# Shaping a nanobody against a helical face of a DUF4376 protein

The target is a DUF4376 domain-containing protein from Alphaproteobacteria, possibly just one domain of it: MIDFAQDPEFRRRRDHDAVNAERTRRLEAGSIFTVPGYGDVALQARLQDMVTLSGLLDGAQARIAAGDVTTIKRFRDRDNTDHLLTPPQIAQMVQIGTAWVEAVYNASWDIKKLDPVPADFTDDGHWPPVR

The starting binder is a 120-residue nanobody: QVQLQESGGGLVQPGGSLRLSCAASGSISSFNVMGWYRQTPGNQRELVATISSGGGTLYADSLKGRFTISRENAENTVYLQMNSLKPEDTAIYYCKYIELDPGNKLSSYWGQGTQVTVSS

Backbone model:
């Protein structure tokens, strides 16, 4: 019987898949972010959240370009808390959230550069902090 | 800077099929979401389907089962297979590309749109 668990390429692919799964878990769990001038908002980065945030950003940027920095828009966050945000606050919220998403991806790529992938790759020390 | 090239629209009979494609070029990020929106006159663009570079998909609930989005990452091209087309699917279909820029900036780009017309 061929033991695929002993094949270096199979083990590396398995380990990279495990890192990707951990990245997805962390992105979907999300974090709390402080929006300057407003307060804390809980965000998560499932695919539907990225689509929603892109649409909010598009709308906020259009309002800002038209000179409107005051019209309030309601946003319901990860924890079902409603927020009333101005166009600049929406743009800042999205920017802060996406910076965190990038940091999570970068952490996953840094882990995958190691050979072998560390057995403790799920420890919080390998990943961006969360609140 | 991302450019999108859409193709595949046209006229089709009810019950027919079309396949739209959208190729992204330029400075393509390793994490991006591409997808399709559609618009009828007097209305806002509505989501049809999206797919991430990692393969995750999202569909508008009313279109699930009839439309399938797929992606070829080597060419940064997404496809929308539209089956069982109905007159209410008549719209301009727009490709959208969403990315994280270097420096943590969420950016999006739109294609010029391709007309899909479903009529008897």
């Amino acid at each position: 019987m061929i033991d695929f668990a002993q094949d270096p390429e199979f083990r590396r692919r398995r380990d990279h898949d495990a890192v990707n799964a951990e990245r997805t878990r962390r992105l979907e769990a999300g974090s709390i972010f402080t929006v300057p001038g407003y307060g804390d908002v809980a965000l998560q980065a499932r695919l539907q959240d990225m689509v929603t945030l892109s649409g909010l950003l598009d709308g906020a940027q259009a309002r800002i370009a038209a000179g409107d920095v005051t019209t309030i828009k309601r946003f319901r966050d990860r924890d079902n808390t409603d927020h009333l945000l101005t166009p600049p606050q929406i743009a800042q919220m999205v920017q802060i959230g996406t910076a965190w998403v990038e940091a999570v991806y970068n952490a996953s790529w840094d882990i995958k550069k190691l050979d072998p992938v560390p057995a403790d790759f799920t420890d919080d020390g390998h990943w961006p902090p969360v609140r | 800077q991302v450019q999108l090239q859409e193709s595949g629209g046209g006229l089709v009979q009810p019950g027919g099929s079309l396949r739209l494609s959208c190729a992204a070029s330029g400075s393509i990020s390793s994490f991006n979401v591409m997808g399709w929106y559609r618009q009828t006159p007097g209305n806002q663009r509505e989501l049809v389907a999206t797919i991430s570079s990692g393969g995750g998909t999202l569909y508008a609930d009313s279109l699930k089962g009839r439309f399938t989005i797929s992606r070829e990452n080597a060419e940064n091209t997404v496809y929308l297979q539209m089956n069982s087309l109905k007159p209410e699917d008549t719209a301009i279909y727009y490709c959208k590309y969403i990315e994280l820029d270097p420096g943590n900036k969420l950016s999006s780009y739109w294609g010029q749109g391709t007309q899909v017309t479903v009529s008897s």

The site is a helical surface where hydrophobic target residues, including Leu47, Met50, Leu57, Tyr105 and Trp109, mix with charged ones: Arg23, Asp58 and Glu102. Numbering runs sequentially along each chain, without an antibody scheme.

All structures and binding changes here are computed, and none was confirmed by measurement. Each round edits the parent sequence, the best design so far. The starting nanobody cannot be placed on the target with confidence.

## The CDR2 flank and CDR3

The first round puts glycine in place of the binder's Leu58, in CDR2, and comes out behind in the prediction. Neither version has a reliable pose, so contacts cannot explain the loss. Leucine stays.

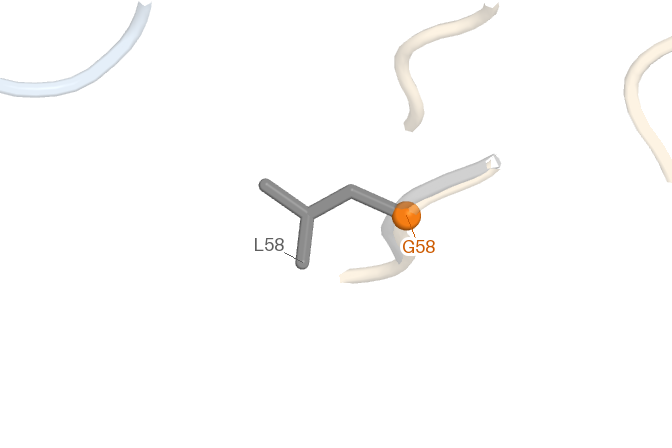
Glycine in place of Leu58, with the old binder laid onto the new pose, the old side chain gray and the new residue orange; target residues, blue in close-ups, are too distant to appear. In every panel, a dashed line is a polar contact in that particular model; the text goes by what most predictions agree on, which may be fewer bonds.

Isoleucine in place of Leu100 and glycine in place of Pro102, both in CDR3, are predicted to improve binding. A credible pose now emerges, with Ile100 against the target's Met50, Thr98, Val101 and Glu102, and Gly102 grazing that glutamate. A branched hydrophobe suits this largely nonpolar patch, and glycine may let the loop relax, though the effects cannot be separated. Both edits enter the parent sequence.

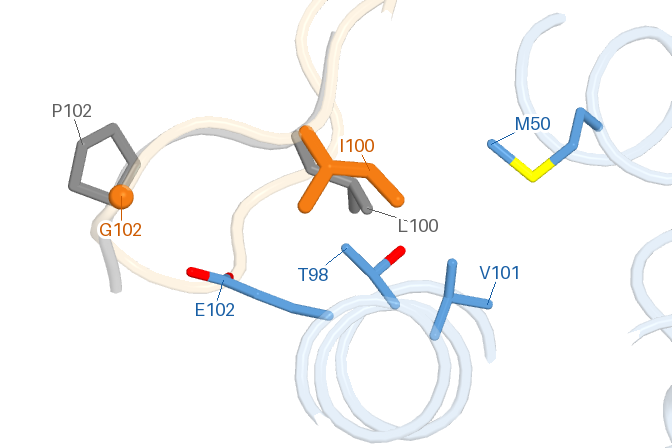
Isoleucine in place of Leu100 and glycine in place of Pro102, with target Met50, Thr98, Val101 and Glu102.

## CDR1 and the aromatic patch

With arginine in place of the binder's Ser30, the design comes out far ahead in the prediction. Serine only brushes the target's Trp109, whereas arginine lies against it, as a long, flat-tipped side chain readily does on an indole ring. Elsewhere, the binder's Gly102 gains a backbone hydrogen bond to target Glu102, while Ile100 leaves target Met50. The gain may therefore reflect a wider settling of the pose. Arginine is carried forward.

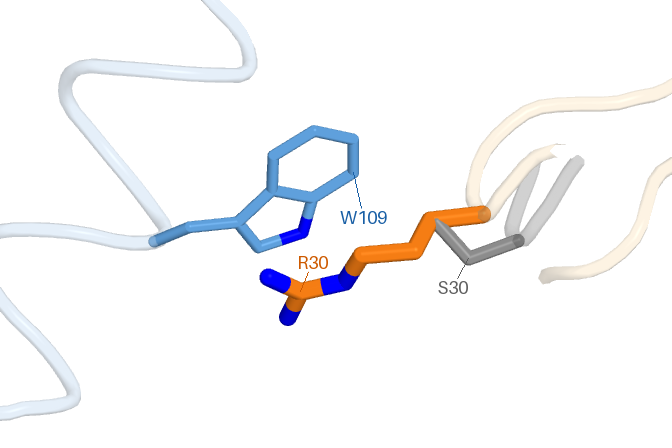
Arginine in place of Ser30, beside target Trp109.

Next door, isoleucine in place of Phe31 is predicted to improve binding. Phenylalanine rests on the target's Met50 and Tyr105; isoleucine keeps Tyr105 and exchanges Met50 for Trp109, while the binder's Ile100 regains Met50. The smaller hydrophobe seems to share this surface better with CDR3, and it is kept.

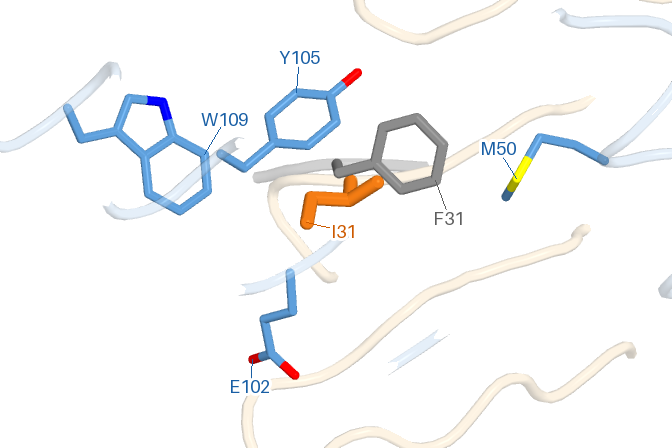
Isoleucine in place of Phe31, with target Met50, Glu102, Tyr105 and Trp109.

## Around the target's Glu102 and Leu47

Aspartate in place of Asn104, paired with isoleucine in place of Leu106, is predicted to impair binding severely. The binder's Asn104 touches target Ala99 and makes a backbone hydrogen bond to target Glu102. Aspartate keeps the Ala99 contact, but loses the bond and brings a negative charge near the glutamate. Ile106 retains leucine's contacts with target Ser54, Leu57 and Val94 and adds Thr98. Repulsion is the likelier culprit, although neither edit is tested alone. Both are dropped.

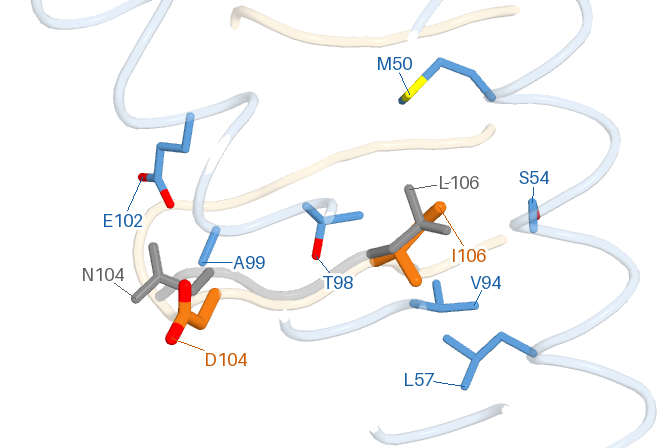
Aspartate in place of Asn104 and isoleucine in place of Leu106, with target residues including Ser54, Leu57, Val94, Ala99 and Glu102.

The next round combines lysine in place of Arg30 with isoleucine in place of Ser52, in CDR2, and lands far behind in the prediction. Lysine still lies on target Trp109. Ser52 skims target Leu47, and isoleucine extends that only to glancing contacts with Met50 and Tyr105, while the binder's Ile31 picks up target Glu102. These contacts do not explain so large a loss, and the parent sequence stands.

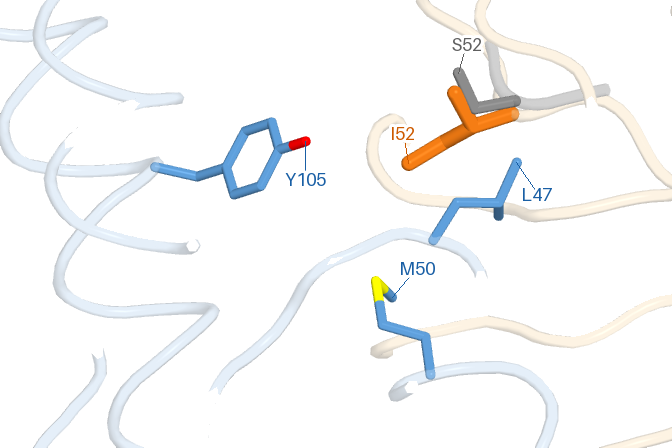
Isoleucine in place of Ser52, near target Leu47, Met50 and Tyr105.

Aspartate in place of the binder's Gly102 comes out behind in the prediction. The backbone hydrogen bond to the target's Glu102 gives way to a close approach of like charges. The binder's Ile31 gains contact with that glutamate, but Ile100 loses it, and Lys96 loses its hydrogen bond to target Ser54. An acid here probably unsettles the loop, so glycine remains.

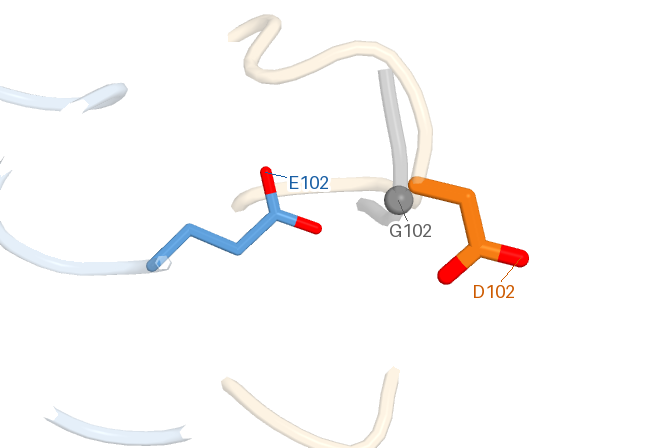
Aspartate in place of Gly102, beside target Glu102.

Together, isoleucine in place of Val33 and glutamate in place of Gly54 are predicted to improve binding. In CDR1, Ile33 keeps valine's contact with target Leu47 and reaches Met50, which the binder's Ile100 gives up. In CDR2, where glycine has no lasting contact, Glu54 forms a salt bridge with target Arg23 and both packs against and hydrogen-bonds to Tyr105. The binder's Leu106 also gains target Leu53. Either edit could contribute, one by filling hydrophobic space and the other by pairing charges. Both join the parent sequence.

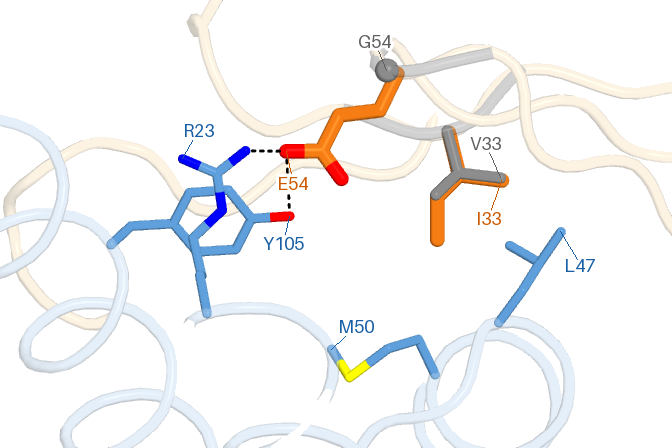
Isoleucine in place of Val33 and glutamate in place of Gly54, with target Arg23, Leu47, Met50 and Tyr105.

Glutamate in place of Arg30, with tyrosine in place of Gly102, falls behind in the prediction. Glu30 still rests on target Trp109. Tyr102 gives up glycine's backbone hydrogen bond and finds no stable partner, although the binder's Asn104 now leans on target Glu102. As with aspartate, the turn may be missing glycine's freedom, but the charge reversal at position 30 could also matter. Neither edit is kept.

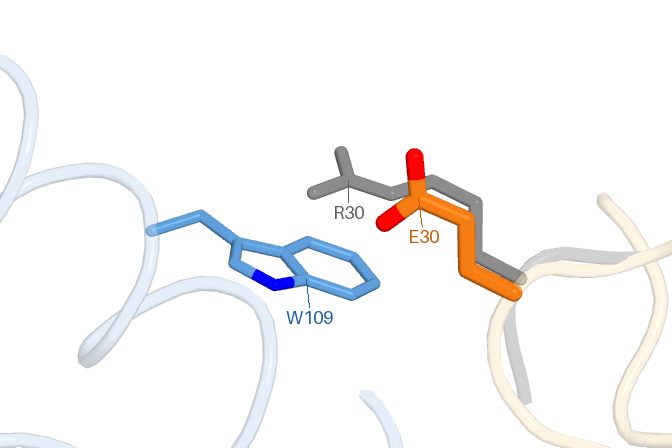
Glutamate in place of Arg30, against target Trp109.

Tyrosine in place of Ile100 and alanine in place of Gly103 are predicted to impair binding. Tyrosine keeps the target's Thr98, Val101 and Glu102 and adds Met50, while alanine, like glycine, only grazes Glu102. Around them the loop shifts: the binder's Asp101 nears target Glu102, Asn104 loses a backbone hydrogen bond to target Gln95, and Lys105 settles on that glutamine. The binder's Leu106 trades target Leu53 for Met50, which Ile33 loses. Added bulk or stiffness may be distorting CDR3, and both edits are discarded.

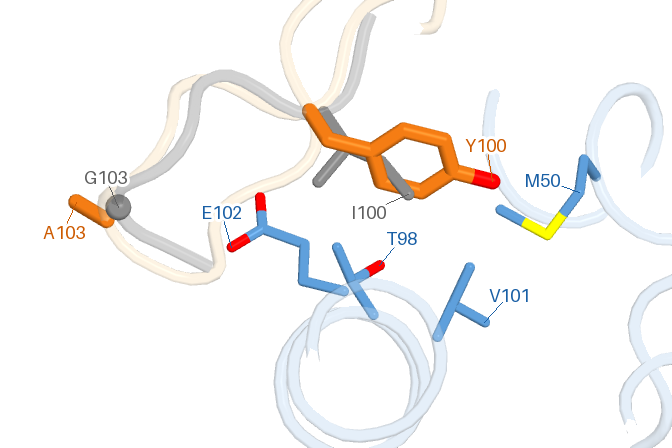
Tyrosine in place of Ile100 and alanine in place of Gly103, with target Met50, Thr98, Val101 and Glu102.

## Beside the target's Tyr105 and Trp109

Phenylalanine in place of the binder's Ser52 comes out behind in the prediction. Unlike serine, the ring sits firmly on target Leu47 and Tyr105. However, the binder's Glu54 loses its hydrogen bond and packing with Tyr105, and Leu106 loses target Leu53. The ring apparently displaces a better partner. Serine stays, and the earlier result with isoleucine is also consistent with a preference for something small.

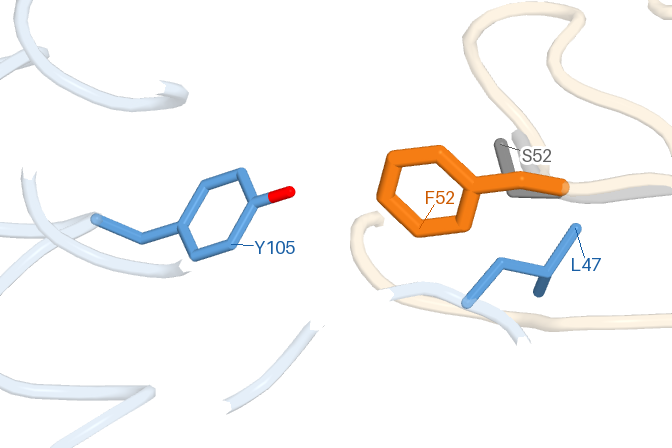
Phenylalanine in place of Ser52, with target Leu47 and Tyr105.

With phenylalanine in place of Arg30, predicted binding is about level. The ring covers target Tyr105 as well as Trp109, while the binder's Asn104 loses its backbone bond to target Gln95. The extra aromatic contact brings no net benefit, and arginine is retained.

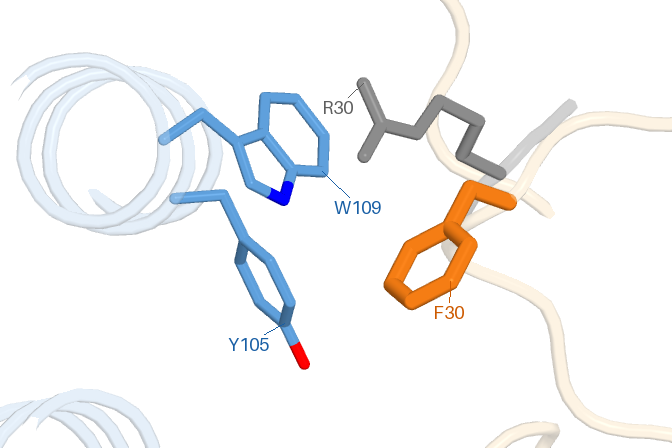
Phenylalanine in place of Arg30, with target Tyr105 and Trp109.

Serine in place of Arg30, restoring the starting residue, also leaves predicted binding essentially unchanged. Contact with target Trp109 becomes slight, and the binder's Asn104 again loses its bond to target Gln95. Arginine's large early advantage thus seems to depend on context; perhaps Ile31 and Glu54 now secure this side without it. The parent sequence keeps arginine.

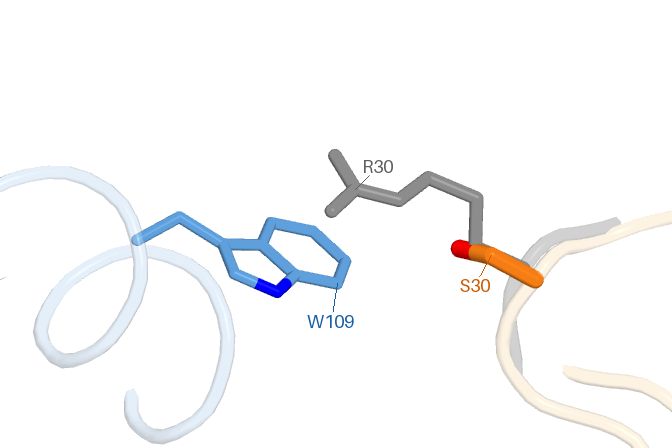
Serine in place of Arg30, near target Trp109.

## The base of CDR3 and the target's Asp58

Tyrosine in place of the binder's Ser108 is predicted to impair binding. Serine hydrogen-bonds to target Asp58; tyrosine does too, adding a bond to Gln61 and packing against Leu57 and Asp58. Yet the binder's Lys96 loses its salt bridge to that aspartate, and Leu106 loses target Leu53. The new contacts probably fail to repay those losses, so serine stays.

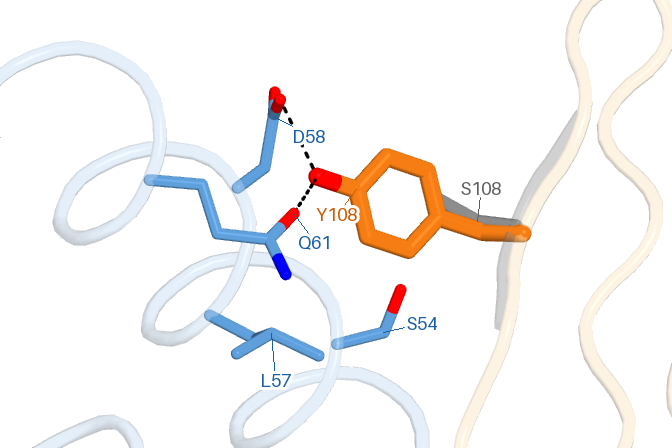
Tyrosine in place of Ser108, with target Ser54, Leu57, Asp58 and Gln61.

Leucine in place of Lys96, with serine in place of Lys105, comes out far behind in the prediction. The binder's Lys96 hydrogen-bonds to target Ser54 and pairs with Asp58, whereas leucine makes no lasting contact. Binder position 105 touches the target only lightly with either residue. Hydrogen bonds from the binder's Glu54, Gly102 and Asn104 also disappear, despite some new packing by Ile31 and Ile100. Losing the Lys96 anchor is the likeliest cause, though it is not isolated. Both lysines remain.

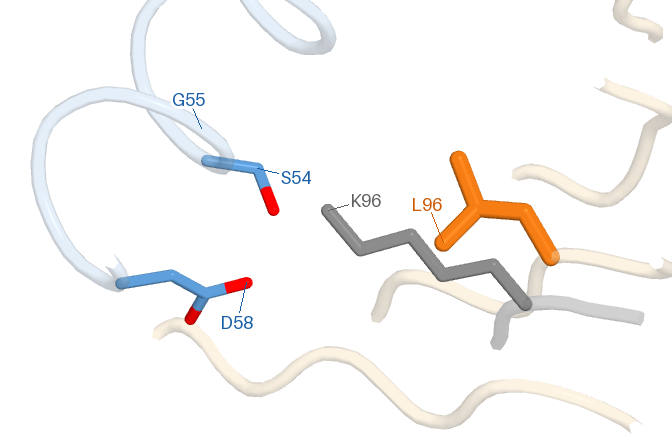
Leucine in place of Lys96, with target Ser54, Gly55 and Asp58.

## What the target wants

The best design carries Arg30, Ile31, Ile33, Glu54, Ile100 and Gly102. It has a confidently modelled interface and comes out far ahead of the start in the prediction.

Its sequence is: QVQLQESGGGLVQPGGSLRLSCAASGSISRINIMGWYRQTPGNQRELVATISSEGGTLYADSLKGRFTISRENAENTVYLQMNSLKPEDTAIYYCKYIEIDGGNKLSSYWGQGTQVTVSS

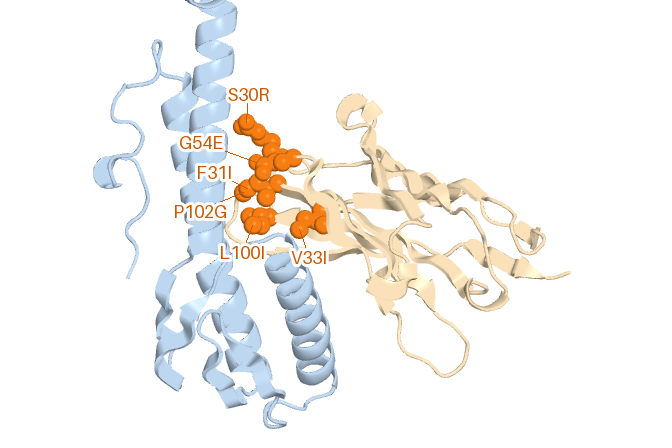
The final complex, with the target pale blue, the binder pale orange and side chains that differ from the start as orange spheres.

The predictions favor medium-sized aliphatic side chains across the helices. The binder's Ile31 covers target Tyr105 and Trp109, Ile33 covers Leu47 and Met50, and Leu58 meets Leu47, Gln48 and Val51. In CDR3, Ile100 sits on target Thr98, Val101 and Glu102, while Leu106 spans Leu53, Ser54, Leu57, Val94 and Thr98.

Around this core they favor complementary charges: the binder's Lys96 against target Asp58, and its Glu54 against target Arg23. Binder Gly102 and Asn104 offer backbone hydrogen bonds to target Glu102, small serines suit binder positions 52 and 108, and position 30 ultimately accepts arginine, phenylalanine or serine about equally.

The predictions disfavor acids near the target's Glu102, added bulk in the CDR3 turn, and aromatic rings that gain contacts at the expense of a neighbor's salt bridge or hydrogen bond.